The binder, a nanobody, covered a face of the ribonuclease P protein component from Alphaproteobacteria made of several strands and their flanking helices and loops. Hydrophobic side chains lay there among many arginines and lysines.

Target sequence: MPATLTKRAEFLAAARGGRAFSRGFVLQGRRRRAEEPGEGVRVGFTCSKKVGNAVARNRAKRRLREIARAVLPEHGRPGWDYVLIGRAGATGSRDFALMTEELSRALGELHGGAS

Starting nanobody: EVQLLESGGGEVQPGGSLRLSCAASGFTVSDAFMSWYRQAPGKQREWVSVIMLEDMTYYAESVKGRFTISRDNAKNTLYLQMSSLRAEDTAVYYCTSDFSESGAYGKGKKYWGQGTLVTVKP

A model of the two together, with the target as the first chain:
Amino acid sequence: MPATLTKRAEFLAAARGGRAFSRGFVLQGRRRRAEEPGEGVRVGFTCSKKVGNAVARNRAKRRLREIARAVLPEHGRPGWDYVLIGRAGATGSRDFALMTEELSRALGELHGGAS
Amino acid sequence: EVQLLESGGGEVQPGGSLRLSCAASGFTVSDAFMSWYRQAPGKQREWVSVIMLEDMTYYAESVKGRFTISRDNAKNTLYLQMSSLRAEDTAVYYCTSDFSESGAYGKGKKYWGQGTLVTVKP
């Protein structure tokens, strides 16, 4: 399991990075600068209040955490921070296997879609 | 064709307020991550704020509490309301968008406006 981002500054930094859009979530990613502390892959999870009440947001974050656990060990890059953003009407209910495939694809697009 | 046209820059005294606008065409602002950046003379471009899908917002620490990012989807326009302006806010401000050209899915592609100059007198 990749380390979890917990600091507001880490989420702010990821919000400035690249993005890949999926039906079940949005993936953000950024490469840490060499002087920044931290090793390996790190991942954060967030949802807007439009996803729903606290129960709905926690369900969405749990589902995002589970696809991250399944996908990031193989497809995440050491030295990178990722944030998975829950989408209203999708993250809490979309088929888990589809969301897992979407995260693998989104990582490929984020890392391999370079000019 | 994607275009981002900033306006609303100008000269202002310290403590004053300005509202920057960014009229977008070629895409729908509500489907995009919209951001403001700024670049002061002789300095690197720095991020100011972002409004994401479902109107989640983040701000750089240097502007938090003084600047408000928003958008008007009916006008397809992004705004930056700036208040309590300081000399260090003097910069060219750039509107950016990040969205998938393949509809709602795929890698985001980032576009930049030409910028609008904000000058806060010393």
């Amino acid at each position: 399991m990749p380390a979890t981002l917990t600091k507001r500054a880490e989420f702010l930094a990821a919000a400035r990075g690249g993005r890949a859009f999926s039906r079940g979530f949005v993936l953000q990613g950024r490469r840490r600068r060499a002087e920044e502390p931290g090793e390996g892959v790190r991942v954060g999870f967030t949802c807007s209040k439009k996803v729903g009440n606290a129960v709905a947001r926690n369900r969405a974050k749990r589902r995002l955490r589970e696809i991250a656990r399944a996908v990031l060990p193989e497809h995440g890059r050491p030295g990178w921070d990722y944030v998975l953003i829950g989408r209203a009407g999708a993250t809490g209910s979309r088929d888990f296997a589809l969301m897992t495939e979407e995260l693998s694809r989104a990582l490929g697009e984020l890392h391999g879609g370079a000019s | 064709e994607v275009q981002l046209l900033e306006s609303g820059g100008g000269e202002v005294q310290p403590g004053g307020s300005l509202r920057l606008s960014c009229a977008a065409s070629g895409f729908t602002v509500s489907d995009a991550f919209m951001s403001w950046y700024r670049q002061a003379p002789g300095k690197q471009r720095e991020w100011v704020s972002v409004i994401m899908l479902e109107d989640m917002t983040y701000y750089a620490e240097s502007v938090k509490g003084r600047f408000t990012i928003s958008r008007d989807n009916a006008k397809n326009t992004l705004y930056l309301q700036m208040s309590s302006l300081r000399a260090e806010d003097t910069a060219v401000y750039y509107c950016t968008s990040d969205f998938s050209e393949s509809g709602a899915y795929g890698k985001g592609k980032k576009y930049w406006g030409q910028g609008t100059l904000v000058t806060v007198k010393p």

All structures, and the effect of every change, were computed rather than measured. Residues are numbered sequentially along each chain, not by an antibody scheme. Each round changed the running best, initially the starting nanobody, and only improvements were carried forward.

## Round 1: Phe33→Gly/Glu54→Arg

In the binder, Phe33 of CDR1 rested on the target's Arg19, Phe21, Val26 and Ile85. Glu54 of CDR2 hydrogen-bonded to target Ser48 and the Ala88 backbone, and lay against Lys50 and Arg87. In the Phe33→Gly/Glu54→Arg variant, predicted binding was far weaker than in the running best, and no reliable pose emerged. Losing the ring, adding a positive charge beside basic residues, or both could have been responsible.

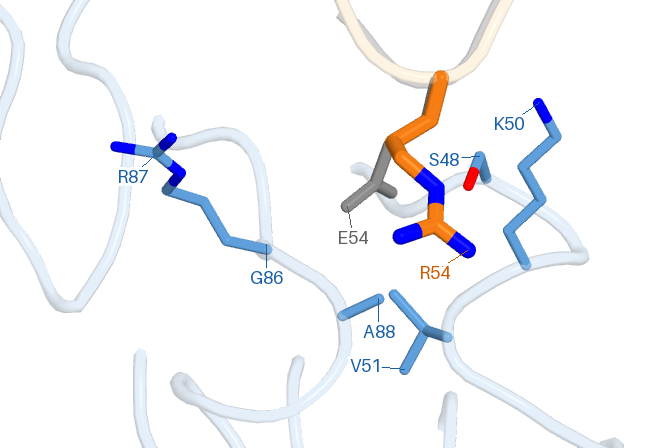
Glu54→Arg overlaid on the earlier pose near target Ser48, Lys50 and Arg87, with the old side chain gray, the new one orange and target residues blue. The close-ups each come from a single predicted structure, whose polar contacts are dashed; the text counts only contacts that most of the models share.

## Round 2: Ser100→Pro

Ser100 in CDR3 only grazed target Phe21. Binding was modelled for Ser100→Pro, which hurt it badly and left the binder's placement uncertain. Proline restricts the backbone and may have distorted the loop.

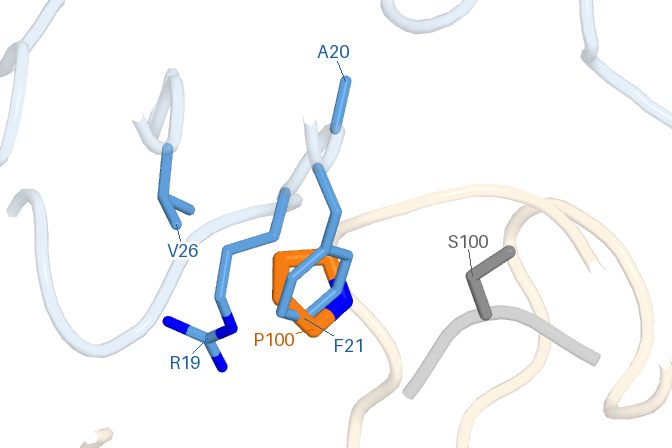
Ser100→Pro overlaid on the earlier pose, with target Arg19, Phe21 and Val26.

## Round 3: Asp98→Gln/Gly106→Val

In CDR3, Asp98 formed a salt bridge with target Arg19, and Gly106 made a backbone-to-backbone hydrogen bond with target Phe21. The pair of changes, compared with the running best, was predicted to reduce affinity sharply. No dependable complex resulted. Glutamine lacks the charge for a salt bridge and valine could have crowded the paired backbones, but their effects were not separated.

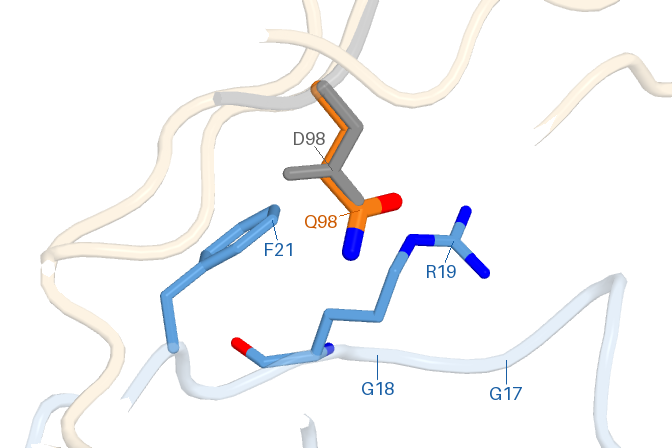
Asp98→Gln overlaid on the earlier pose, with target Arg19 and Phe21.

## Round 4: Glu54→Arg/Tyr105→Thr

Binder Glu54 sat among target Ser48, Lys50, Arg87 and Ala88, while Tyr105 in CDR3 leaned on target Ser22 and Arg23. The computed effect on binding, judged against the running best, was a large reduction, with no trustworthy pose. Charge repulsion at position 54 was a plausible cause, though losing the tyrosine ring may also have mattered.

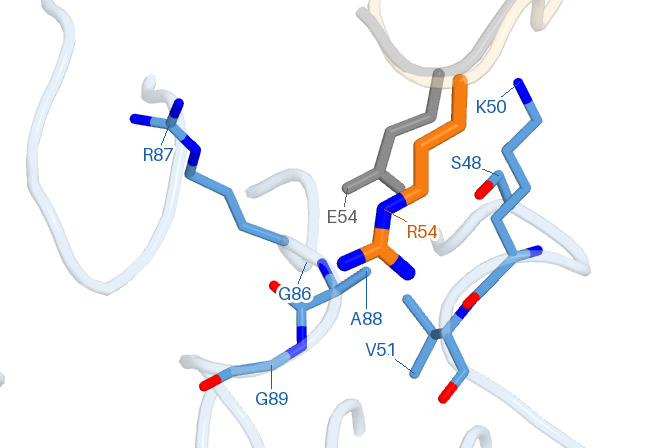
Glu54→Arg overlaid on the earlier pose, with target Ser48, Lys50, Arg87 and Ala88.

## Round 5: Ala104→Ile

Ala104 in CDR3 lightly brushed target Phe21, Ser22 and Arg87. After Ala104→Ile, the binder was expected to bind about as before. Isoleucine settled against target Arg23, but the added contact apparently offered little, and alanine stayed.

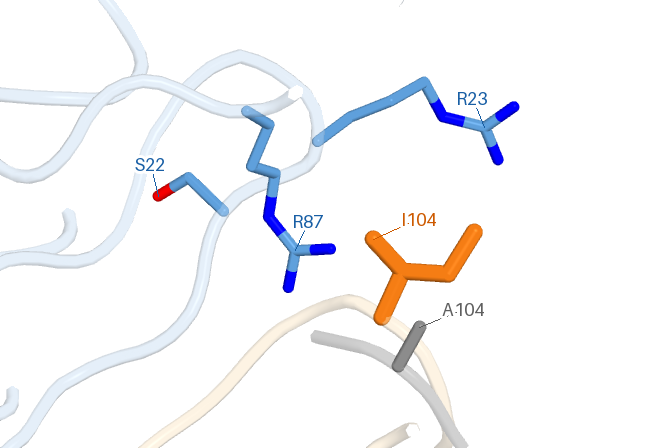
Ala104→Ile, with target Ser22, Arg23 and Arg87.

## Round 6: Glu54→Asp

This change shortened the CDR2 side chain that hydrogen-bonded to target Ser48 and Ala88, keeping its charge. The prediction: a far poorer binder than the running best. The variant could not be placed with confidence. Negative charge alone seemed insufficient, perhaps because the carboxylate needed glutamate's reach.

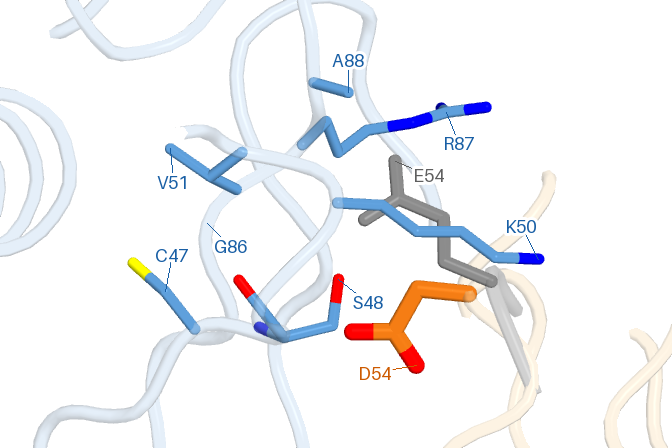
Glu54→Asp overlaid on the earlier pose, with target Ser48, Lys50 and Ala88.

## Round 7: Gly106→Tyr

Binder Gly106 paired its backbone with that of target Phe21. In the Gly106→Tyr variant, the modelled association was much weaker than in the running best, and the pose was unresolved. The close approach of the backbones may have depended on glycine's small size or flexibility.

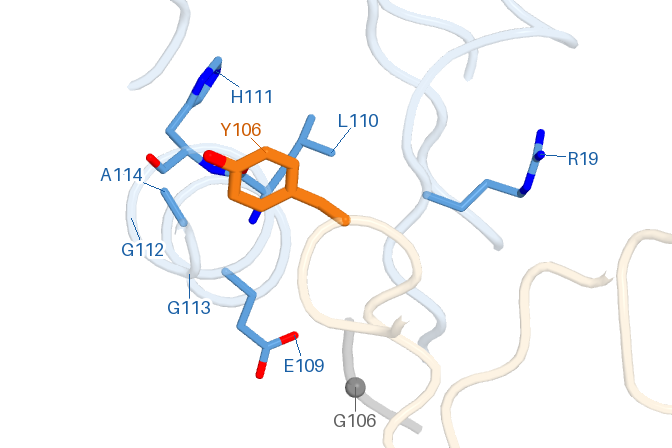
Gly106→Tyr overlaid on the earlier pose, with target Arg19, Glu109, Leu110 and Gly113.

## Round 8: Phe99→Arg

Phe99 in CDR3 had only marginal contact with target Phe21. Binding was computed for Phe99→Arg, which harmed it severely and gave no convincing pose. Target contacts did not explain this; the ring may have supported the binder's own loop.

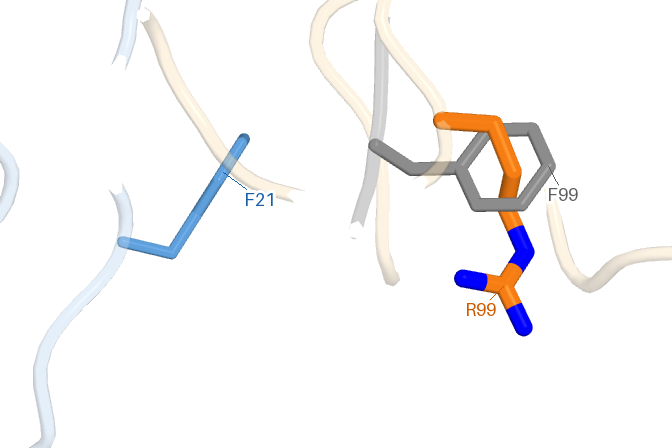
Phe99→Arg overlaid on the earlier pose, with target Phe21.

## Round 9: Leu53→Phe/Ala104→Trp

Leu53 in CDR2 lay against target Phe21, and binder Ala104 skimmed target Phe21, Ser22 and Arg87. Together, the changes were predicted to enhance affinity, and the variant became the running best.

Phe53 reached target Val26, Ile85, Gly86 and Arg87, while Trp104 covered target Phe21, Val26 and Arg87. Binder Tyr105 lost its contact with target Ser22. The larger rings probably covered the hydrophobic strand surface more fully, although neither change could be credited alone.

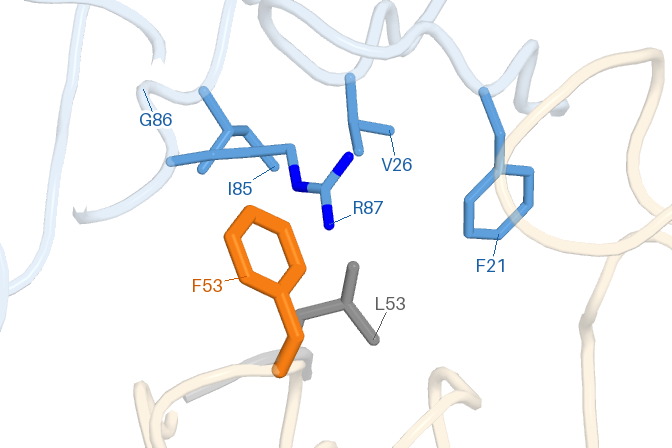
Leu53→Phe, with target Phe21, Val26, Ile85 and Arg87.

## Round 10: Glu54→Met

Binder Glu54 still hydrogen-bonded to target Ser48 and Ala88, beside Lys50 and Arg87. The predicted effect of Glu54→Met, judged against the new running best, was a steep reduction in binding. Methionine touched target Ser48, Lys50, Val51 and Ala88 without those hydrogen bonds, and binder Trp104 slipped off target Val26. Taken with the aspartate result, this suggested that the site needed both length and a carboxylate.

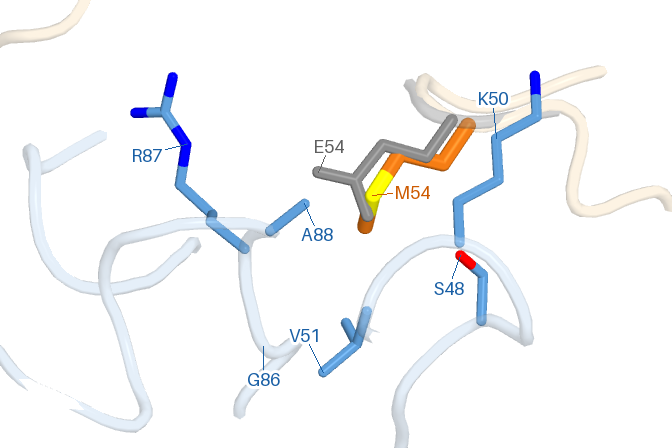
Glu54→Met, with target Ser48, Lys50, Val51 and Ala88.

## Round 11: Tyr105→Glu

In the running best, binder Tyr105 lay against the target's Arg105 and hydrogen-bonded to it. After Tyr105→Glu, the binder was expected to hold about as tightly as before, and the change was not kept.

Glutamate formed a salt bridge with that arginine but came close to target Glu102, so attraction and repulsion may have cancelled. Binder Trp104 gained a backbone hydrogen bond with target Ser22 and left Val26, while binder Phe53 left target Gly86.

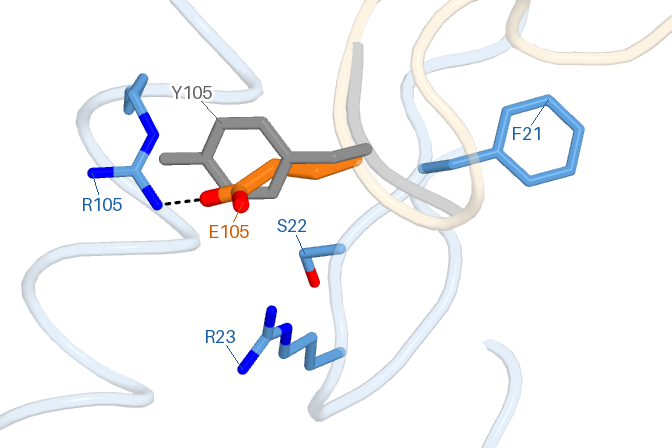
Tyr105→Glu, with target Ser22, Arg23 and Arg105.

## Round 12: Gly106→Tyr

Binder Gly106, still bonded to the backbone of target Phe21, was now changed with Phe53 and Trp104 present. The computed verdict: a much poorer binder than the running best, with no settled pose. The added aromatic residues apparently did not ease the need for glycine.

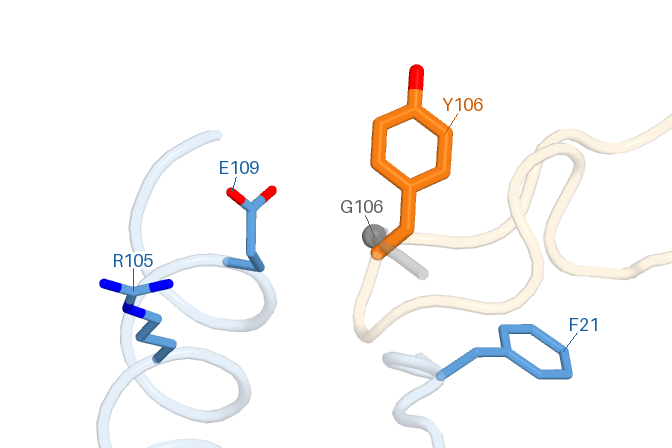
Gly106→Tyr, with target Phe21, Arg105 and Glu109.

## Round 13: Gly108→Met

Gly108 in CDR3 shared a backbone hydrogen bond with target Arg19. In the Gly108→Met variant, predicted binding was far weaker than in the running best, and no reliable arrangement was found. As at position 106, a side chain may have kept the loop from lying along the target strand.

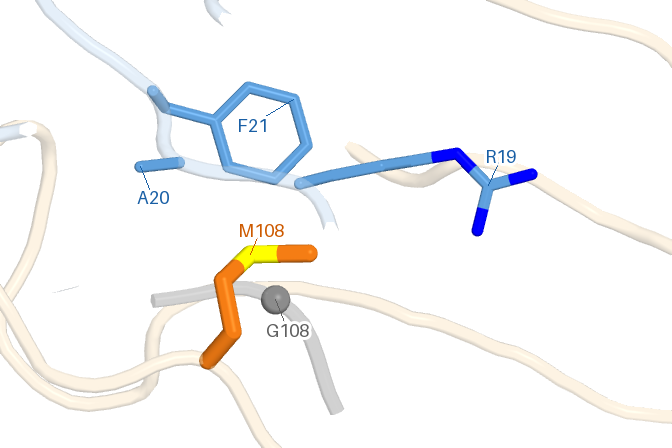
Gly108→Met, with target Arg19, Ala20 and Phe21.

## Round 14: Trp104→Tyr

Binder Trp104 rested on target Phe21, Val26 and Arg87. Binding was modelled for Trp104→Tyr, which weakened it. Tyrosine instead touched target Arg23 and made a backbone hydrogen bond with Ser22.

In CDR2, Met52 gained contact with target Ala15, and Phe53 and Asp55 with target Ser48. However, Phe53 left target Gly86, and Glu54 lost its hydrogen bonds to target Ser48 and Ala88. The cost may have come from this wider rearrangement.

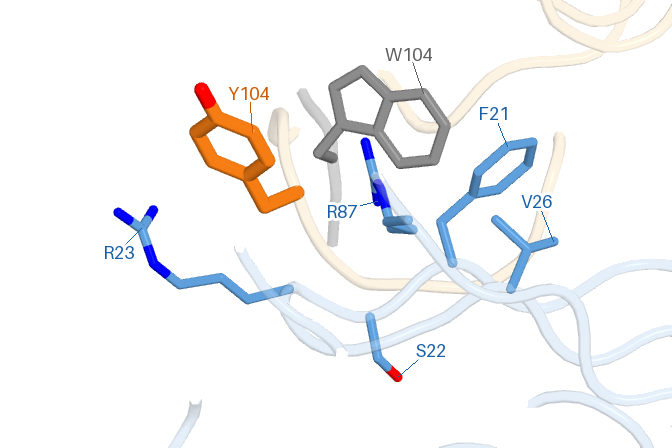
Trp104→Tyr, with target Phe21, Ser22, Arg23, Val26 and Arg87.

## Round 15: Val29→Phe

Val29 in CDR1 had no consistent contact with the target. Val29→Phe, compared with the running best, was predicted to enhance affinity and was carried forward.

Phe29 made no lasting contact either. Elsewhere, binder Met52 gained target Ala15 and Ile85, binder Phe53 traded target Val26 and Gly86 for Ser48, and binder Glu54 lost its hydrogen bond to that serine. The contacts gave no clear explanation, though altered packing within the nanobody could have repositioned CDR2.

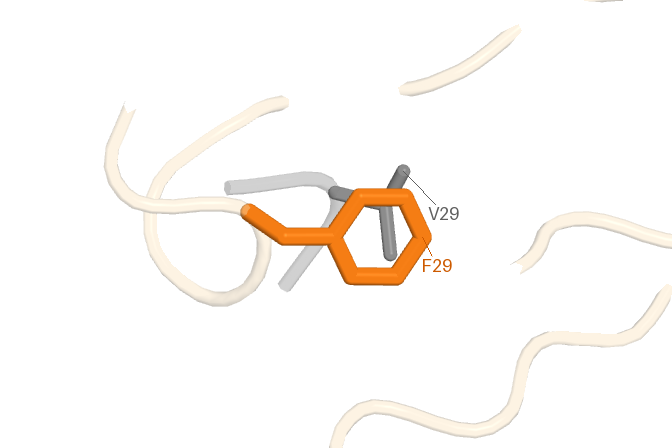
Val29→Phe, with no target residue near enough to be drawn.

## Round 16: Trp104→Pro

Binder Trp104 still covered target Phe21, Val26 and Arg87. The computed effect of Trp104→Pro on binding, judged against the running best, was an improvement, and the change was kept.

Proline only grazed target Phe21. Binder Tyr105 gained contact with that ring and left target Arg105, while binder Ser100 and Glu54 lost packing against target Phe21 and Lys50, respectively. Since isoleucine had matched alanine and tyrosine had trailed tryptophan, size alone did not explain this position. Proline may have steadied a favorable turn in CDR3.

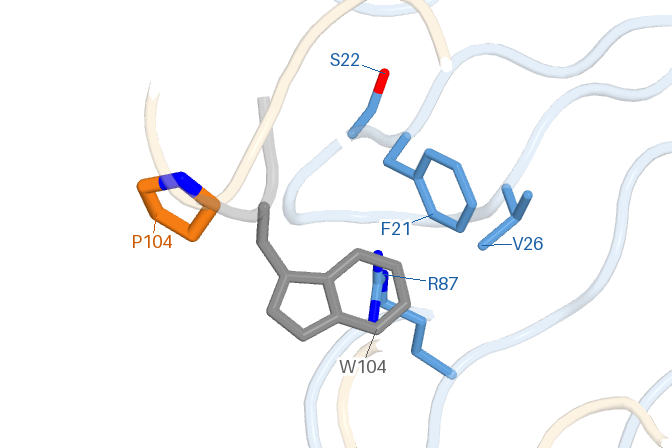
Trp104→Pro, with target Phe21, Ser22, Val26 and Arg87.

## The final design and what the target favored

The best design overall carried Val29→Phe/Leu53→Phe/Ala104→Pro. It was predicted to bind far better than the start, with a confidently modelled interface.

Final sequence: EVQLLESGGGEVQPGGSLRLSCAASGFTFSDAFMSWYRQAPGKQREWVSVIMFEDMTYYAESVKGRFTISRDNAKNTLYLQMSSLRAEDTAVYYCTSDFSESGPYGKGKKYWGQGTLVTVKP

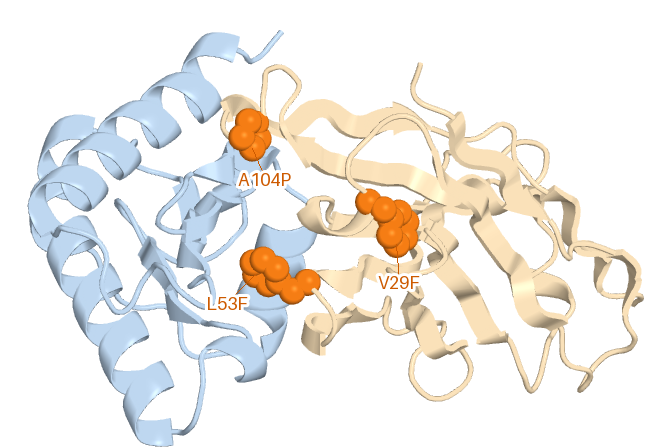
The whole final complex, with the target pale blue, the binder pale orange and side chains that differ from the start as orange spheres.

The predictions favored hydrophobic cover for the target's strands. Binder Phe33 lay over target Arg19, Phe21, Val26 and Ile85, with binder Phe53 and Met56 also meeting Ile85. The binder's Trp47 and Tyr58, never varied, covered the helix around target Leu12.

Acidic side chains met the basic surroundings, with binder Glu54 forming a salt bridge to target Lys50 and binder Asp98 to target Arg19. The evidence was firmest for glutamate at 54, as Asp98, like Phe33, was changed only alongside another residue. In CDR3, the predictions favored glycines at 106 and 108 for backbone pairing with target Phe21 and Arg19. They also favored phenylalanine at 29 and proline at 104, probably for loop shape, while 105 accepted tyrosine or glutamate.

The changes to avoid, by these predictions, were shortening Glu54 or removing its negative charge, adding bulk at either glycine, and putting arginine at 99 or proline at 100, even though those last positions had scarcely touched the target at the start.